Point mutations in a nanobody modelled against a fish Ig-like domain-containing protein

The starting design is a 113-residue nanobody (VHH), modelled with all three CDRs and part of its framework against an Ig-like domain-containing protein from Acanthochromis polyacanthus. All structures and binding effects described here are computed, and none is measured. Residues are numbered sequentially along each chain, without an antibody numbering scheme.

Target: AQVSDVHAQTMIGVEKITADLGENVSLPCKAPNNNKTITAVEWSRPDQDPDYVLFYQDGYIHPHNQHPSYQHRVDLQDKELRDGNFSLILKNVTKEDTGRYKCYVYETGKTIELISIIDLEVHGEFVLRVQFVCHSAM

Starting design: DVQLQASGGGSVQAGGSLRLSCVASQNISEFAILGWYRQVPGSQRERVALIFFDFTGYAGSVEGRFTISRDNAKNSIYLQMNNLKPEDSAVYYCRATDKGSYWGQGTQVTVSS

Computed backbone of the complex, before any changes:
């Protein structure tokens, strides 16, 4: 990576979040209040294809390019887009949800801005191992 | 199945211009999101320019220098790249999205200082 490109723009830190299997989690994304109108919010995983986790515009989540594994499992914290709180609610996490998530906002005036990078790690193999142990003791 | 054919890449000196073209095998008016991405070896593909619904959006690093456009009659998406810099060197991929995602094969842009 080019160091000069990173230092020429606002650096975005990576936030690490852990969750247990089956939990609901919130991945933070807060944009500064700068009087710009936000027209859309995108959450994506660059390591997947299709790579959208959520694309929110005009009051609803569009299915275009949404990875099927996130269907019906994602929402935005503030769907009114008033507070600049574009945090992702991801429900019932699985091991496959482990990965890097990026939050982009689309502004009137044509700029796409990266606001947040989250590394999510999902832990746990709780239920199936207990069931196997109990079954085998019979 | 949608086919996208990208072309127009090449070598140019810094400060120069190139125009990329991407021709689709079916009507591009049917896609909700159209765009150009770029990738250097060893890195993830990055967003360059997108058309979605009534809006266009550009990465900050190219805003003001690149222009995305579409011509529905020719089933084509374009990227006009002006004032090119060495850091714009990459393979450029066009993309069209409806319920699924379709990618072109890429076209190489090389900008020498």
């Amino acid at each position: 990576a080019q160091v000069s490109d990173v230092h020429a723009q606002t650096m975005i830190g990576v936030e690490k979040i852990t969750a247990d299997l089956g939990e609901n989690v919130s991945l933070p994304c807060k944009a500064p209040n700068n009087n710009k109108t936000i027209t859309a919010v995108e959450w994506s995983r660059p390591d997947q294809d299709p790579d959208y986790v959520l694309f929110y515009q005009d009051g609803y989540i569009h299915p275009h390019n949404q990875h099927p594994s996130y269907q019906h499992r994602v929402d935005l914290q503030d769907k009114e887009l008033r507070d600049g709180n574009f945090s992702l609610i991801l429900k019932n996490v699985t091991k496959e949800d482990t990965g890097r998530y990026k939050c982009y906002v689309y502004e009137t005036g044509k700029t796409i801005e990266l606001i947040s990078i989250i590394d999510l790690e999902v832990h746990g193999e709780f239920v199936l191992r207990v069931q196997f142990v109990c079954h085998s003791a019979m | 199945d949608v086919q996208l054919q990208a072309s127009g890449g090449g070598s140019v000196q810094a400060g120069g211009s190139l125009r990329l073209s991407c021709v689709a095998s079916q009507n591009i008016s049917e896609f909700a999101i159209l765009g150009w991405y770029r990738q250097v070896p060893g890195s993830q593909r990055e967003r360059v320019a997108l058309i979605f619904f009534d809006f266009t959006g550009y990465a900050g690093s190219v805003e003001g220098r690149f222009t995305i456009s579409r011509d529905n009659a020719k089933n084509s998406i374009y990227l006009q790249m002006n004032n090119l810099k060495p850091e714009d060197s990459a393979v450029y991929y066009c993309r069209a999205t409806d319920k699924g995602s379709y990618w072109g094969q890429g076209t190489q842009v090389t900008v020498s200082s």

In CDR1, Ala32 and Ile33 rest against target His64 and Tyr52, respectively. In CDR2, Leu50, Phe52 and Phe53 meet target Tyr106, Phe55 and His62, while Tyr58 pairs its backbone with target Lys110 and Ile112. Framework Arg47 forms salt bridges with target Glu42 and Asp51, and CDR3 reaches target Asp51 and Asn65. Each candidate adds one binder mutation to the running best, initially this design.

Candidate 1. D54T replaces binder Asp54, a CDR2 residue with no persistent target contact. The variant is predicted to bind about as strongly as the running best, and the mutation is not kept. Thr54 also lacks steady contact, suggesting that the side chain matters little in this pose.

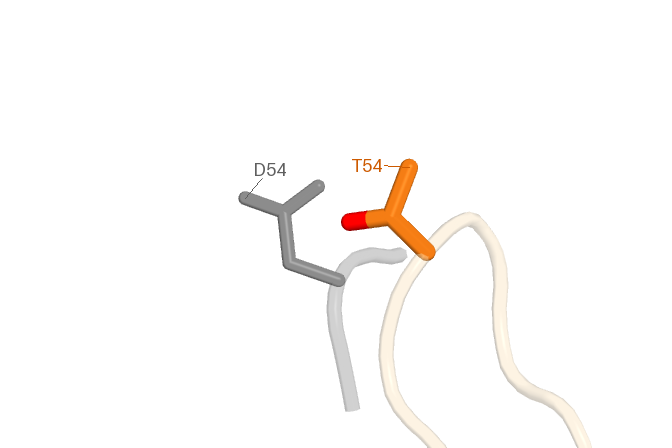
D54T, with the old side chain in gray and the new in orange; target residues, blue in other close-ups, are too distant to be drawn. These views use one predicted model apiece and draw its polar contacts as dashes; the text goes by what most predictions agree on, which may be fewer bonds.

Candidate 2. R95K alters CDR3 Arg95, which forms a salt bridge with target Asp51. The mutation is computed to be roughly neutral for binding and is not adopted. Lysine preserves the positive charge, which may explain the tolerance, but the variant cannot be placed reliably and its contacts are unknown.

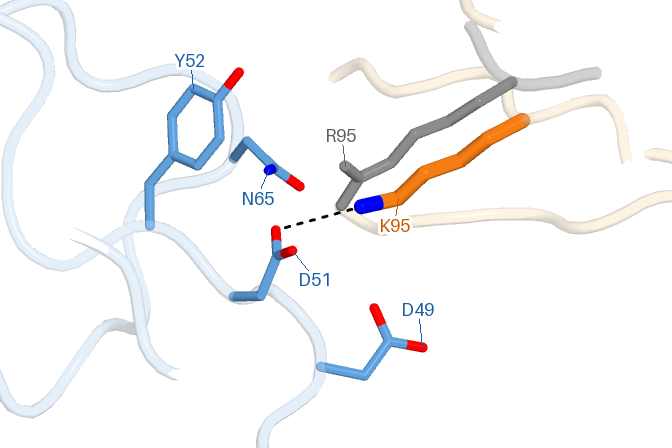
R95K with target Asp49, Asp51, Tyr52 and Asn65.

Candidate 3. R95W replaces the same salt-bridging arginine with a bulky aromatic residue. Placed in the running best, it shifts predicted binding unfavorably, so Arg95 stays. The pose is again uncertain, but the contrast with lysine suggests that a positive charge is useful opposite target Asp51.

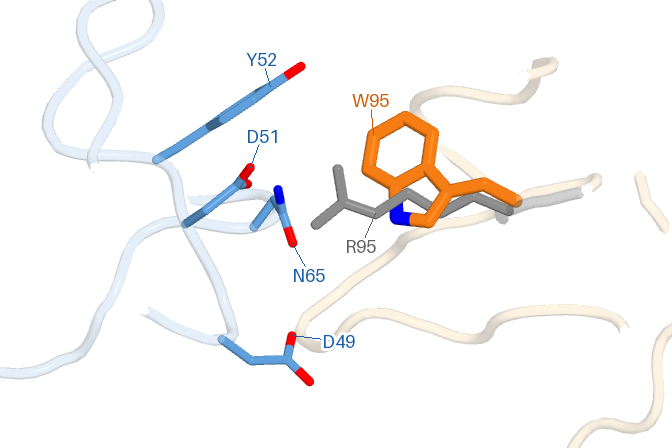
R95W with target Asp49, Asp51, Tyr52 and Asn65.

Candidate 4. S101L changes CDR3 Ser101, which grazes target Asp49 and Asn65. Given this mutation, the binder is expected to bind worse, and serine is retained. No dependable pose emerges, though a larger, nonpolar side chain may be ill suited to these polar neighbors.

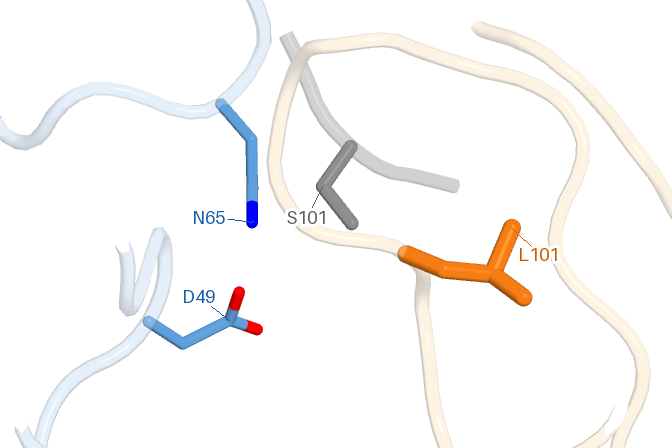
S101L, laid onto the earlier design's pose, with target Asp49 and Asn65.

Candidate 5. G57A adds a methyl group to CDR2 Gly57, which is in marginal contact with target Lys110 and Ile112. Following the mutation, predicted binding is enhanced, and this becomes the running best. Ala57 nestles against target Tyr106 and Ile112, probably filling a small hydrophobic space. Alanine may also restrict the backbone's flexibility.

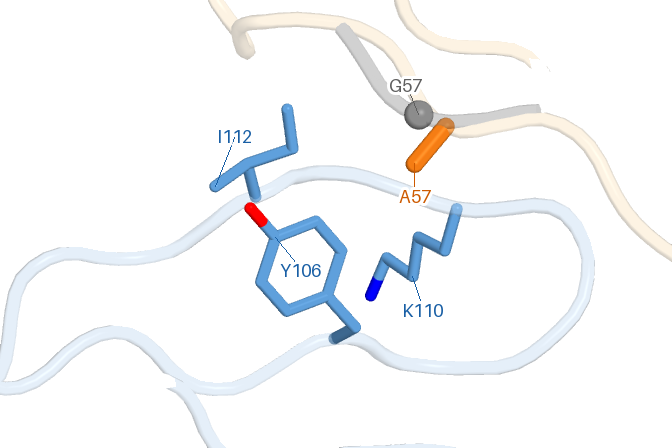
G57A with target Tyr106, Lys110 and Ile112.

Candidate 6. F31Y adds a hydroxyl to CDR1 Phe31, which has no lasting contact with the target. The variant is modelled as a stronger binder and is carried forward. Tyr31 lies against target His64 and makes a backbone-mediated hydrogen bond to target Asn65. Binder Ile33 gains target Phe55 and Asn65, and Phe52 trades target Tyr106 for His62, while Ala32 and Gln44 lose packing contacts. The benefit may therefore reflect a wider reseating of the loops as well as the hydroxyl itself.

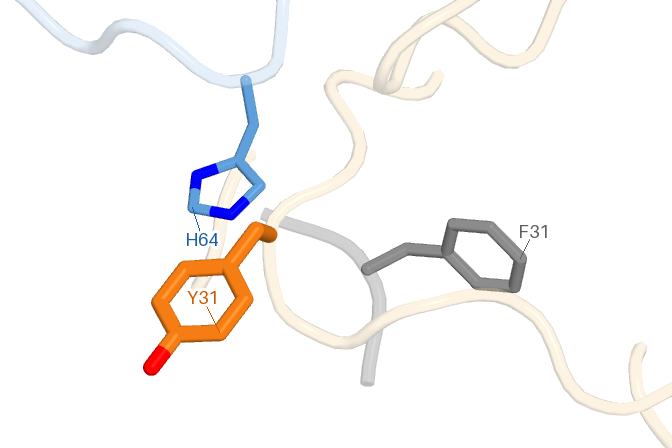
F31Y with target His64.

Candidate 7. T97Q lengthens CDR3 Thr97, which touches target Tyr52 and has a backbone-mediated hydrogen bond to Asn65. The variant is predicted to bind less strongly than the running best and is discarded. Gln97 only leans on target Asn65, binder Tyr31 loses its contacts, and binder Asp54 approaches the like-charged target Asp58. The longer side chain seems to disturb a fit that compact threonine allows.

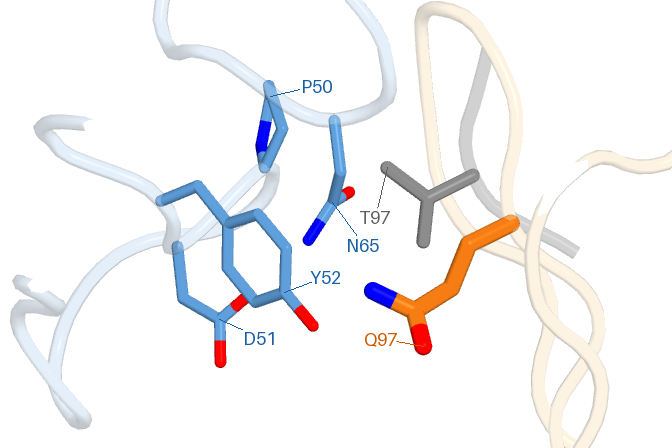
T97Q with target Pro50, Asp51, Tyr52 and Asn65.

Candidate 8. Y58F removes the hydroxyl from CDR2 Tyr58, whose backbone is hydrogen-bonded to those of target Lys110 and Ile112. The mutation is essentially neutral for computed binding, and tyrosine remains. Phe58 keeps the same backbone pairing, so the hydroxyl appears dispensable.

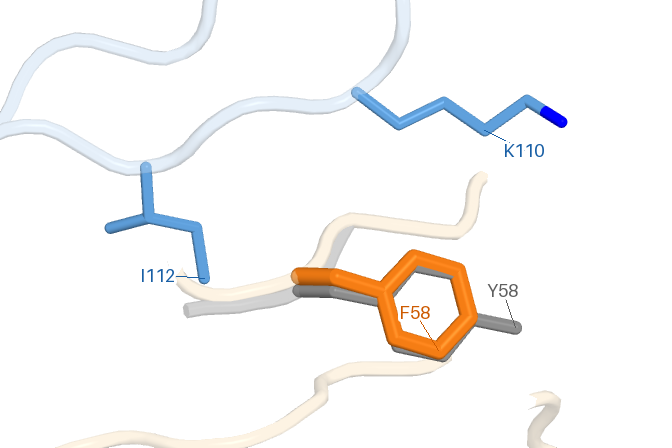
Y58F with target Lys110 and Ile112.

Candidate 9. I33V shortens CDR1 Ile33, which sits against target Tyr52, Phe55 and Asn65. In the running best, it shifts modelled binding unfavorably and is not kept. Val33 still meets target Tyr52 and Asn65 but no longer reaches Phe55. Isoleucine's extra carbon probably completes the packing against this aromatic patch.

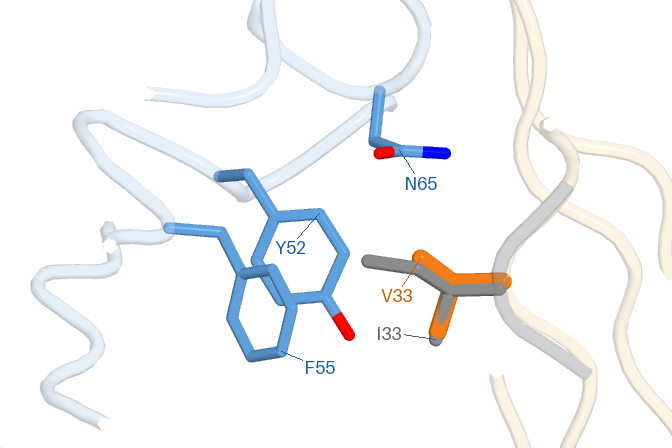
I33V with target Tyr52, Phe55 and Asn65.

Candidate 10. D98Y replaces CDR3 Asp98, which rests on target His64. With this mutation the binder is expected to bind better, and the variant becomes the running best. Tyr98 has the same partner, while binder Lys99 loses its packing there and Arg47 loses a hydrogen bond to target Tyr104. The contacts alone do not explain the gain, although an aromatic ring may cover the histidine better than a carboxylate does.

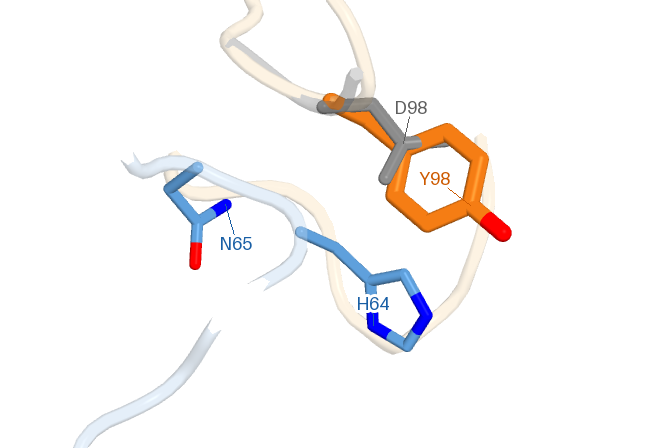
D98Y with target His64 and Asn65.

Candidate 11. D54T is now made in the G57A/F31Y/D98Y background, where binder Asp54 still has no steady partner. Following the mutation, predicted binding is reduced, so aspartate stays. Thr54 makes no stable contact either, and binder Arg47 regains its hydrogen bond to target Tyr104, which leaves the decline unexplained. Comparison with candidate 1 suggests that a mutation's effect can depend on its background.

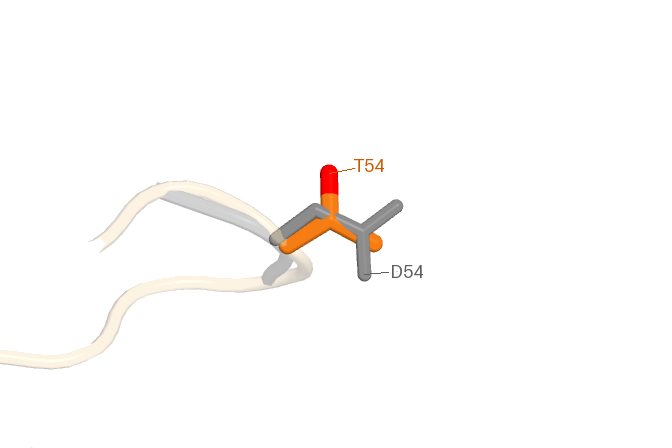
D54T in the later background, with no target residue near enough to be drawn.

Candidate 12. F55I replaces the binder's Phe55 in CDR2, which contacts target Ala40, Phe55 and Tyr106. The variant is computed to be a much stronger binder and is adopted as the running best. Ile55 sits against target Gln57 and Tyr106, and binder Asp54 gains a backbone-mediated hydrogen bond to target Thr108, although Arg47 gives up its salt bridge with target Asp51. The smaller, branched side chain plausibly lets CDR2 settle closer to the target loop carrying Thr108.

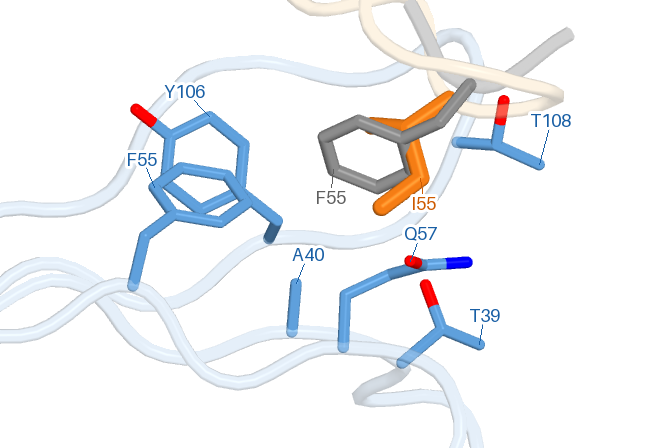
F55I with target Thr39, Ala40, Phe55, Gln57, Tyr106 and Thr108.

Candidate 13. G100V introduces a branched side chain at CDR3 Gly100, which only brushes target His64. The variant is predicted to bind far less strongly than the running best and is dropped. Val100 merely skims target Pro50. In CDR2, Phe52, Asp54 and Ile55 lose their respective contacts with target Gln57, Thr108 and Tyr106. A change in CDR3 shape may thus unseat the binder some distance away.

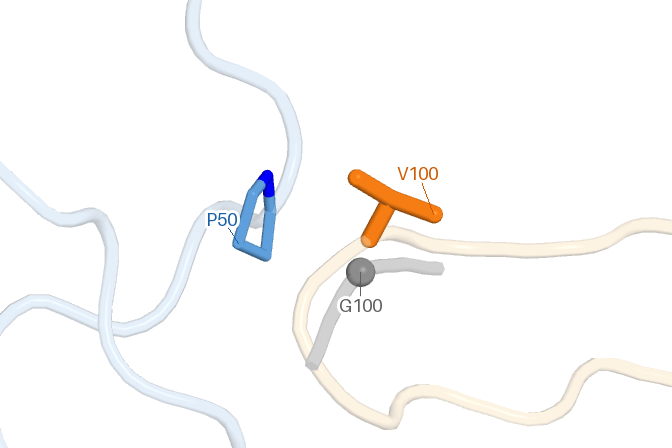
G100V with target Pro50.

Candidate 14. G100L puts a longer side chain on the same lightly contacting glycine. The mutation is strongly unfavorable for modelled binding, and Gly100 is retained. Leu100 finds no steady partner, and the CDR2 contacts of Phe52 with target Gln57 and Asp54 with target Thr108 again disappear. Together, the valine and leucine results suggest that the loop needs glycine's small size or backbone freedom.

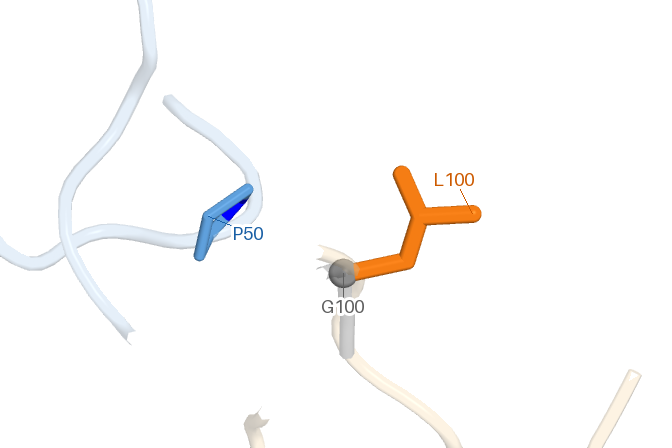
G100L with target Pro50.

Candidate 15. Y98S removes the ring of CDR3 Tyr98, which lies on target His64. Placed in the running best, it shifts predicted binding sharply downward and is set aside. Ser98 pairs its backbone with target Asn65 instead, binder Arg47 moves from target Tyr106 and Ile112 to Tyr104, and the hydrogen bond to target Thr108 is lost. Tyrosine outperforms both aspartate and serine, so a broad ring against His64 is probably what helps.

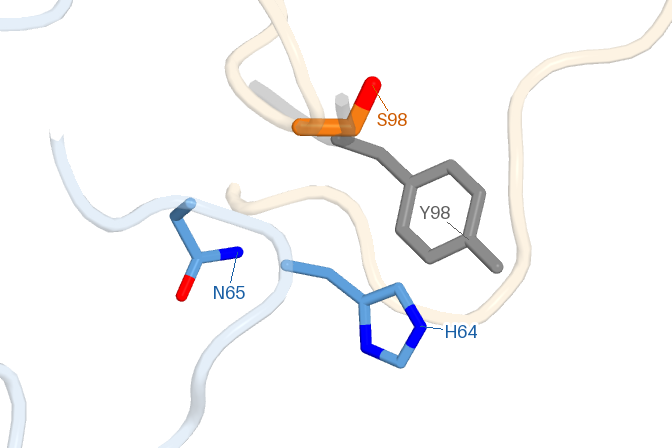
Y98S with target His64 and Asn65.

Candidate 16. Y58L replaces CDR2 Tyr58, which now rests on target Gly109 while pairing its backbone with Lys110 and Ile112. Given this mutation, the binder is expected to bind much worse, so tyrosine stays. Leu58 keeps only the pairing with target Ile112, and binder Asp54 and Ile55 lose target Thr108 and Tyr106. Since phenylalanine is tolerated in an earlier background, the aromatic ring likely helps hold this backbone in register.

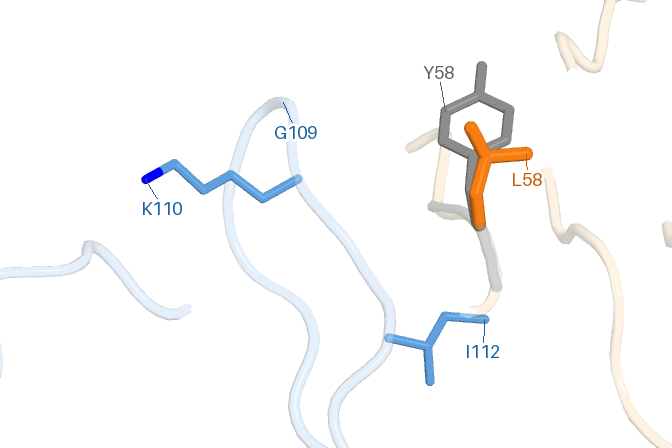
Y58L with target Gly109, Lys110 and Ile112.

The best design overall is candidate 12, which carries F31Y/F55I/G57A/D98Y. It is predicted to bind far better than the starting design, and its interface is modelled with confidence.

Final design: DVQLQASGGGSVQAGGSLRLSCVASQNISEYAILGWYRQVPGSQRERVALIFFDITAYAGSVEGRFTISRDNAKNSIYLQMNNLKPEDSAVYYCRATYKGSYWGQGTQVTVSS

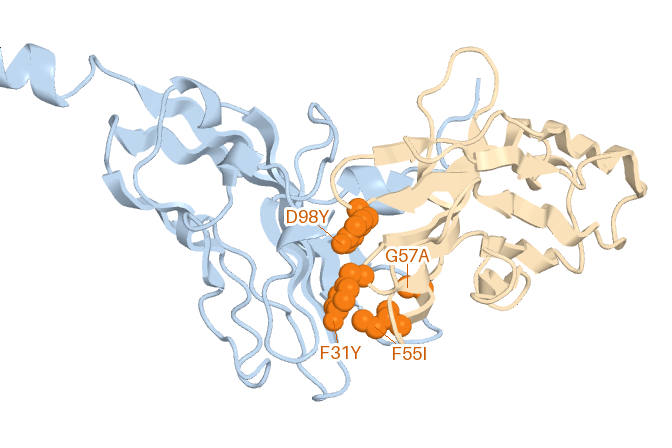
The whole final complex, with the target in pale blue, the binder in pale orange and the side chains that differ from the start as orange spheres.

The predictions favor a binder whose CDR2 backbone, at positions 54, 56 and 58, is closely fitted to the target loop from Thr108 to Ile112. They favor isoleucine over phenylalanine at binder position 55 and alanine over glycine at 57, both against target Tyr106, with an aromatic ring at 58. Around the target's helical His64 and Asn65, they favor tyrosines at binder positions 31 and 98 and a compact threonine at 97, with Ile33 reaching target Tyr52 and Phe55. The target's acidic residues appear to suit positive partners: binder Arg95 bridges target Asp49 and Asp51, and Arg47, never varied, bridges target Glu42.

The predictions disfavor bulky hydrophobic residues at binder positions 95, 100 and 101, glutamine at 97, valine at 33, and loss of the ring at 58 or 98. Binder Asp54 and Gly100 are also best retained in these models, since mutations at sites with little direct contact can still weaken predicted binding.